# Changing a nanobody's interface with a DUF4325 protein

The target is a DUF4325 domain-containing protein from Bacteroidales.

Target sequence: MQTLLLADLIGTELQSRTEAKRILTYISSSTYEKDIVIDFQGVMFISRSFADEFCEITEQHKLTHTIDVINKNEYVETVLDIVLRNRYQPKNVPDTGETKTFRDMDSLSEFLLTI

Starting nanobody, numbered sequentially along the chain: QVQLQESGGGLVMTGGSLRLSCAVSGRTLIIDAIAWFRQAPGKEREFVSGMRWDTGRTYSADSVKDRFTISRDKTKNTVYLQMNSLKPEDTAVYYCAALLSPGSSNVYAAEKYLYWGQGTQVTVSS

Predicted complex (target, then binder):
Amino acid sequence: MQTLLLADLIGTELQSRTEAKRILTYISSSTYEKDIVIDFQGVMFISRSFADEFCEITEQHKLTHTIDVINKNEYVETVLDIVLRNRYQPKNVPDTGETKTFRDMDSLSEFLLTI
Amino acid sequence: QVQLQESGGGLVMTGGSLRLSCAVSGRTLIIDAIAWFRQAPGKEREFVSGMRWDTGRTYSADSVKDRFTISRDKTKNTVYLQMNSLKPEDTAVYYCAALLSPGSSNVYAAEKYLYWGQGTQVTVSS
């Protein structure tokens, strides 16, 4: 079992896809360790861009690793929940095929107030 | 992206047993956990039992942990709820639901589960 303490390995405020991709480097170097724990202790903030890439990375590695994610604070949990809903929940729009755009990301605070 | 289909509900006598099935299909790599919830008429949906998809670790509500067992058939992507020693208060619609990766620390909250089956009725008679 390998534990990745993100606050020590990356930082306490995780803002970019590039920072998320550093997690991929640590997981890839652990090919003999099947059990990975990603520890958010001390992480105060994640961006939507980080969260989206983090979800992608965890999905990619679930075939080869058991990934457990622990110690998310309430703010980090909220951002991940919003991103997960945007990635995987069908939109409530009609059969027009309309999808959320990057402009919807600029209204994150308004979106949070409506939940 | 993930489809859940419950089966196995029905009418059973007090003290009887019933086994519910949840067939899981689609993009299963995004699943962190599968859990069973139930809803009796006029009540809120309540957590029953869940299983972490990758590790097989289980967690159950205290009210059922001695009577209900959650299990999985990895070859069929099917999660089971074995319900023993059934009581009239177990009467409800039972739903399976999926918690998506990377999961949530509040695994008992129904609002954290994004995909839901249609539900299956369980009725326990005296």

All structures here are modeled, and every effect on binding is a prediction rather than a measurement.

1. The first design changes threonine 55 to phenylalanine in the nanobody's CDR2, where Thr55 only grazes the target's Thr66. This is predicted to improve binding, and the design becomes the current lead. Phe55 rests against target Thr66 and Asp68, probably because its broad ring covers a strand surface that threonine can hardly reach.

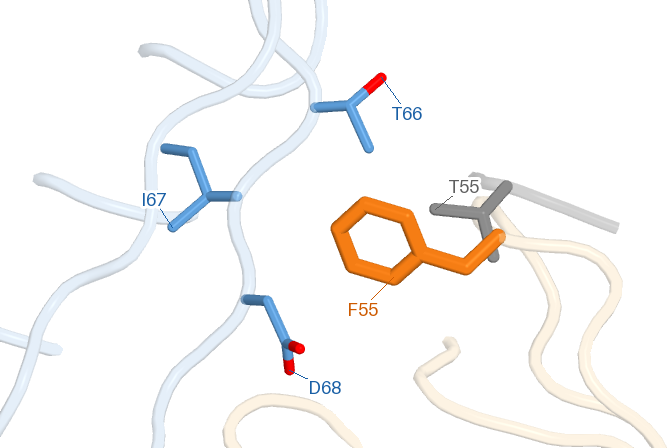
Threonine 55 to phenylalanine beside target Thr66, Ile67 and Asp68, with the old side chain gray, the new one orange and target residues blue. Dashes in these pictures mark polar contacts in a single prediction; only those that persist from model to model count as bonds in the text.

2. Next come aspartate 54 to threonine in CDR2 and serine 101 to alanine in CDR3. Both original residues engage target Lys62, Asp54 by a salt bridge and Ser101 by a hydrogen bond. The design ranks far worse and is dropped. No reliable binding pose emerges. Removing both polar partners of the lysine with nothing in return may be the cause.

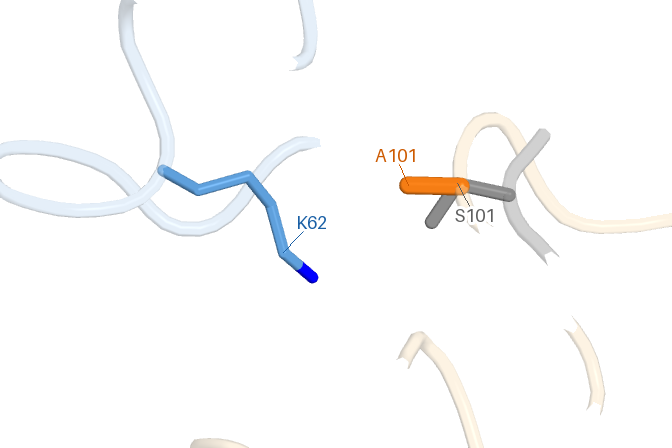
Serine 101 to alanine, shown with target Lys62.

3. In CDR1, this design changes arginine 27 to histidine and isoleucine 31 to phenylalanine. Arg27 forms a salt bridge with target Glu59 but lies near the like-charged Arg87, while Ile31 makes a backbone hydrogen bond to target Lys62. Binding is predicted to weaken greatly, so the lead stands. The pose shifts: Phe31 keeps the backbone bond, His27 has no stable partner, and the nanobody's Leu29 stops packing against Lys62. Those losses may outweigh the contacts CDR3 gains.

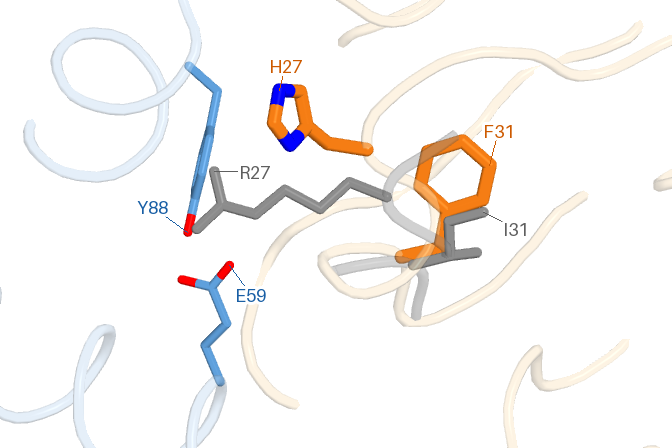
Arginine 27 to histidine and isoleucine 31 to phenylalanine, with target Glu59 and Tyr88.

4. Changing arginine 52 to proline alters a CDR2 residue that forms a salt bridge with target Asp68. The change is computed to be highly unfavorable and is discarded. The model cannot place this nanobody with confidence. Proline has no charge to offer the aspartate, and its ring may also distort the backbone.

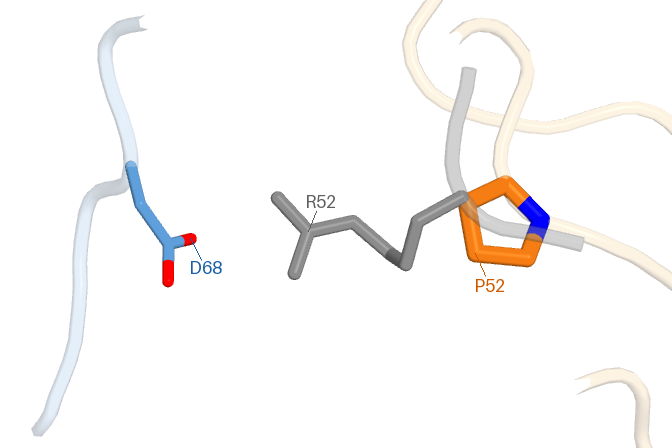
Arginine 52 to proline, shown with target Asp68.

5. Here the changes are arginine 27 to tyrosine and leucine 114 to phenylalanine. Arg27 pairs with target Glu59, and Leu114, in CDR3, lies against target Arg85. The design ranks about the same, and the current lead is kept. In a shifted pose, Phe114 still meets Arg85, but Tyr27 finds no lasting contact and the nanobody's Ile31 loses its bond to target Lys62. The Glu59 salt bridge thus seems dispensable here, perhaps because repulsion from target Arg87 disappears with it.

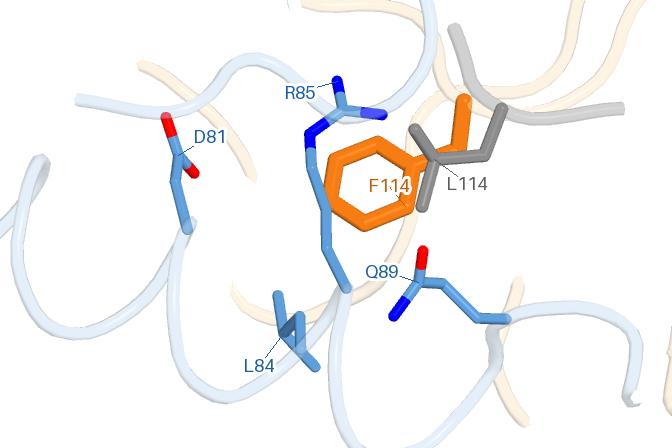
Leucine 114 to phenylalanine among target Asp81, Leu84, Arg85 and Gln89.

6. This design combines glycine 103 to tyrosine with leucine 114 to phenylalanine, both in CDR3. Gly103 brushes target Lys72 and Glu77, and Leu114 contacts target Arg85. It is predicted to bind far worse and is set aside. No dependable pose is found. Since Phe114 was tolerated in design 5, suspicion falls on Tyr103, whose ring may be too large for this part of the loop.

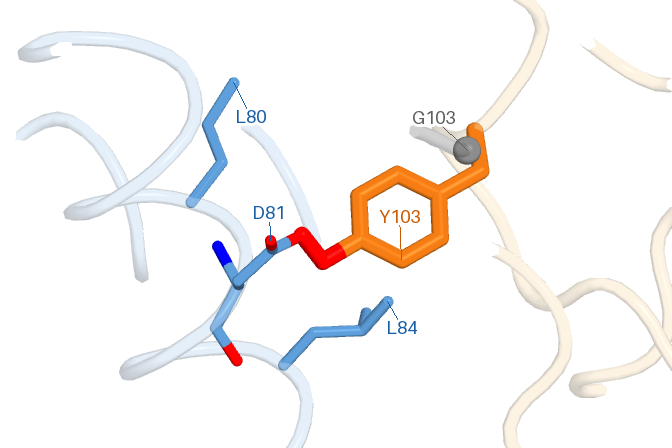
Glycine 103 to tyrosine near target Leu80, Asp81 and Leu84.

7. Two CDR1 neighbors change, leucine 29 to phenylalanine and isoleucine 30 to valine. Leu29 nestles against target Lys62 and Leu63 and bonds to Lys62 through its backbone, while Ile30 touches target Glu59 and Tyr88. The pair is predicted to impair binding and is not kept. Val30 retains the same partners, but Phe29 now lies against Glu59 and Leu63, giving up Lys62. The ring may fit this helix less well than leucine, although valine's smaller size could also contribute.

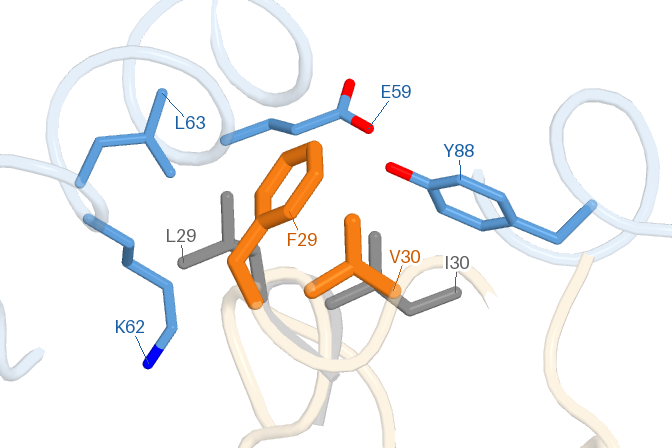
Leucine 29 to phenylalanine and isoleucine 30 to valine, with target Glu59, Lys62, Leu63 and Tyr88.

8. The next pair is arginine 27 to lysine and serine 101 to isoleucine. Arg27 sits by target Glu59 and Arg87, and Ser101 hydrogen-bonds to target Lys62. Together they are predicted to strengthen binding greatly, making this the current lead. The pose shifts, and Lys27 keeps the Glu59 salt bridge without crowding Arg87. Ile101 packs against target Glu77, Asp81 and Leu84, and the nanobody's Gly103 gains a backbone bond to target Lys72. New nonpolar packing and reduced repulsion plausibly outweigh the loss of the nanobody's Asp54 salt bridge and some of its Pro102 packing, though neither change is tested alone.

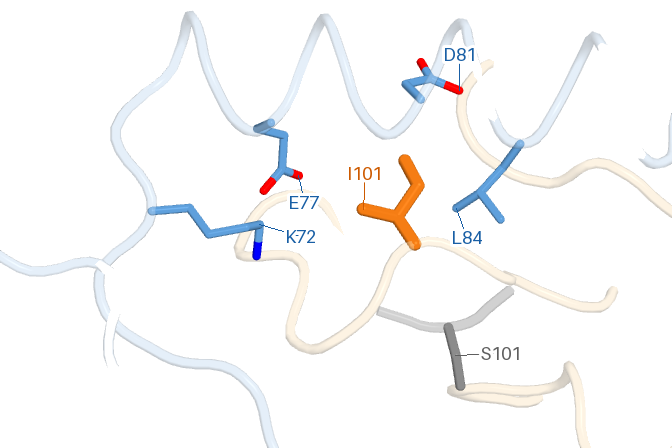
Serine 101 to isoleucine with target Lys72, Glu77, Asp81 and Leu84, the old binder overlaid on the new pose.

9. This design changes leucine 29 to tyrosine and, in CDR3, tyrosine 113 to glutamine. Leu29 contacts target Lys62 and Leu63, whereas Tyr113 only skims target Arg85. The result is computed to be very unfavorable, leaving the lead in place. The pose is uncertain. A ring may again be awkward at position 29, or Tyr113 may help support its own loop.

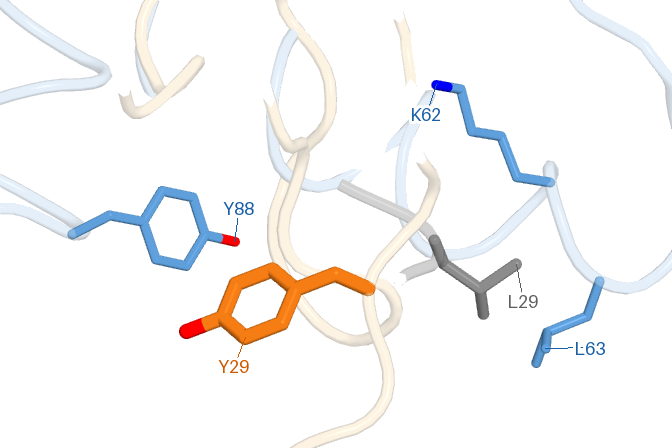
Leucine 29 to tyrosine with target Lys62, Leu63 and Tyr88, the variant overlaid on the earlier design's pose.

10. Phenylalanine 55 to histidine is paired with asparagine 106 to tyrosine in CDR3. Phe55 covers target Thr66, Ile67 and Asp68, and Asn106 makes only slight contact with target Glu77. The design ranks far worse, and neither change is carried forward. It yields no trustworthy pose. The smaller, more polar histidine may cover the strand poorly, but Tyr106 could equally be responsible.

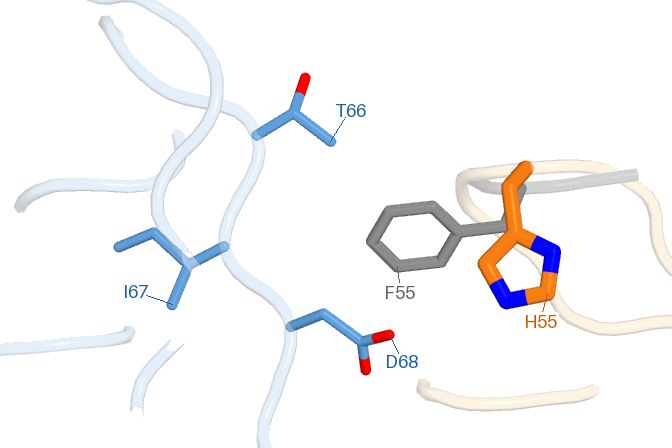
Phenylalanine 55 to histidine with target Thr66, Ile67 and Asp68, the variant overlaid on the earlier design's pose.

11. Now the changes are aspartate 54 to tyrosine and asparagine 106 to histidine. In the current lead, Asp54 just reaches target Lys62 and Thr66, and Asn106 grazes target Glu77. This design is predicted to bind much worse and is dropped. No convincing pose appears, and such light original contacts do not explain why.

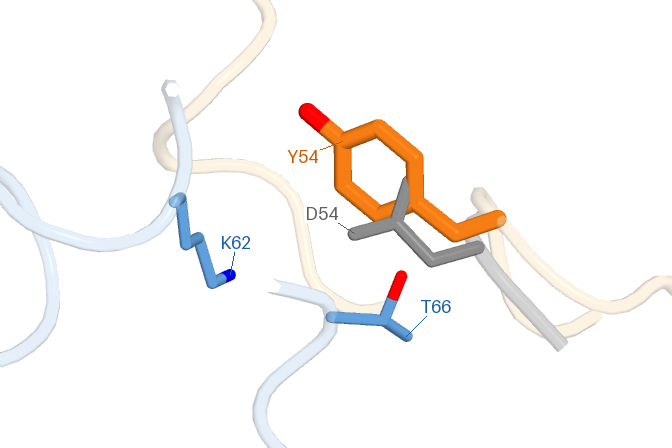
Aspartate 54 to tyrosine with target Lys62 and Thr66, the variant overlaid on the earlier design's pose.

12. Within CDR3, this design changes glycine 103 to asparagine and serine 105 to leucine. Gly103 bonds through its backbone to target Lys72, and Ser105 has little contact with target Glu77. The pair is computed to be favorable and gives the new current lead. Asn103 keeps the Lys72 bond and adds one to the backbone of target Val69. Leu105 packs along target Glu74 and Glu77, with a backbone bond to the latter. Both may help: a compact amide can satisfy an exposed backbone group, and leucine can lie against the nonpolar stems of glutamates.

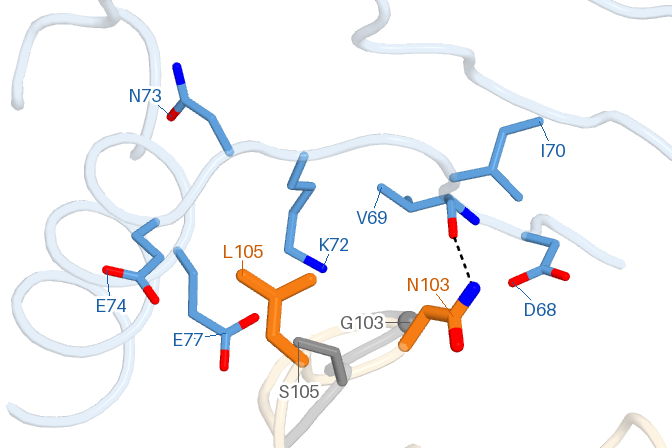
Glycine 103 to asparagine and serine 105 to leucine, with target Asp68, Val69, Ile70, Lys72, Asn73, Glu74 and Glu77.

13. In CDR1, lysine 27 to tyrosine accompanies leucine 29 to tryptophan. Lys27 pairs with target Glu59, and Leu29 sits against target Lys62 and Leu63. The changes are predicted to impair binding severely, so the lead stays. The model settles on no reliable pose. Tyr27 was tolerated in design 5, which points toward the bulky Trp29, although the lead has changed since then.

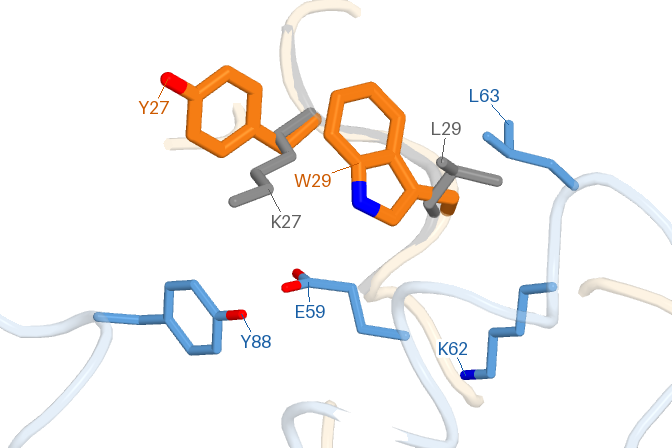
Leucine 29 to tryptophan and lysine 27 to tyrosine with target Glu59, Lys62, Leu63 and Tyr88, the variant overlaid on the earlier design's pose.

14. This design joins leucine 29 to tyrosine with leucine 114 to isoleucine. Leu29 contacts target Lys62 and Leu63, and Leu114 contacts target Arg85. It ranks far worse and is discarded. Ile114 touches more of the target, reaching Leu84, Arg85 and Gln89. Tyr29, however, leaves Lys62 for Glu59 and Leu63, as phenylalanine did, and the nanobody's Lys27 loses its Glu59 salt bridge. Disruption of CDR1 is the likelier cause.

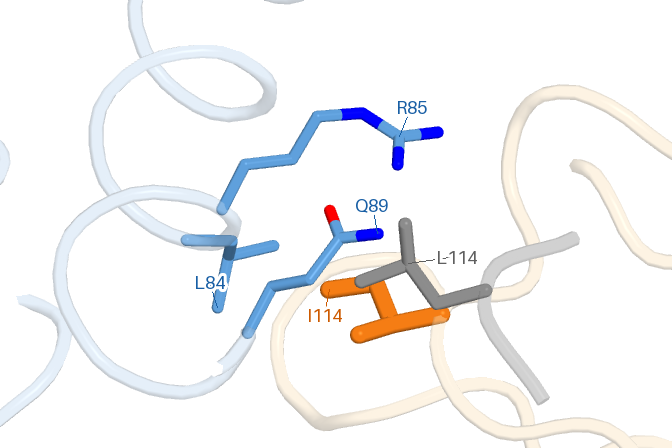
Leucine 114 to isoleucine, with target Leu84, Arg85 and Gln89.

15. Here the changes are phenylalanine 55 to threonine and leucine 105 to serine, both starting residues. Phe55 rests on target Thr66 and Asp68, and Leu105 on target Glu74 and Glu77. Binding is predicted to weaken sharply, and the lead is retained. Thr55 makes no consistent contact, while Ser105 hydrogen-bonds to Glu77 but loses the packing. Polar bonds apparently cannot make up for the lost surface, though only position 55 has been tested alone.

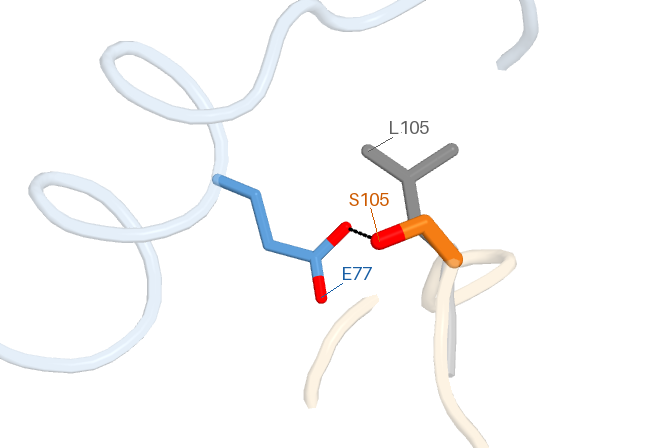
Leucine 105 to serine beside target Glu77, the old binder overlaid on the new pose.

Design 12 is the best overall and is predicted to bind far better than the start, with a confidently modeled interface. It carries Lys27, Phe55, Ile101, Asn103 and Leu105.

Final sequence: QVQLQESGGGLVMTGGSLRLSCAVSGKTLIIDAIAWFRQAPGKEREFVSGMRWDFGRTYSADSVKDRFTISRDKTKNTVYLQMNSLKPEDTAVYYCAALLIPNSLNVYAAEKYLYWGQGTQVTVSS

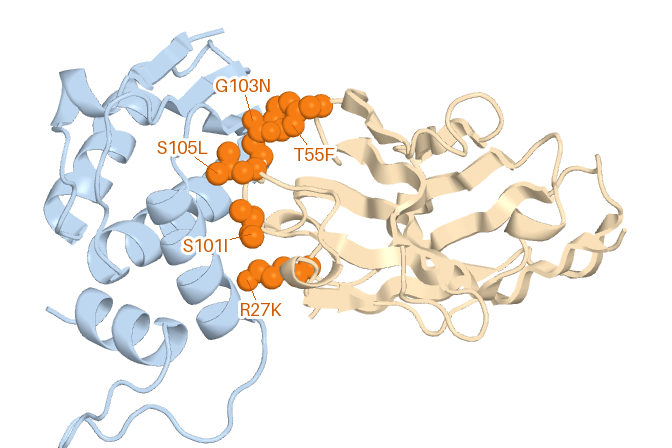
The final complex, with the target pale blue, the nanobody pale orange and side chains that differ from the start as orange spheres.

The predictions favor nonpolar side chains laid across this target's charged surface, flanked by polar contacts. On the target strand around Thr66 and Asp68, they favor the nanobody's Phe55 for packing and Arg52 for a salt bridge. Along the target helix bearing Glu74, Glu77 and Asp81, they favor aliphatic residues at nanobody positions 101 and 105, with a compact Asn103 bonding to nearby target Val69 and Lys72. At target Glu59, Lys62 and Leu63, the preferred CDR1 has Lys27, Leu29 and Ile30. The nanobody's Leu100, Glu111, Leu114 and Tyr115 complete the modeled interface at target Arg85 and Tyr88.

The predictions argue against proline at nanobody position 52 and a return to small polar residues at both 55 and 105. They also disfavor rings at 29, 103 and 106, although each was tried only alongside another change.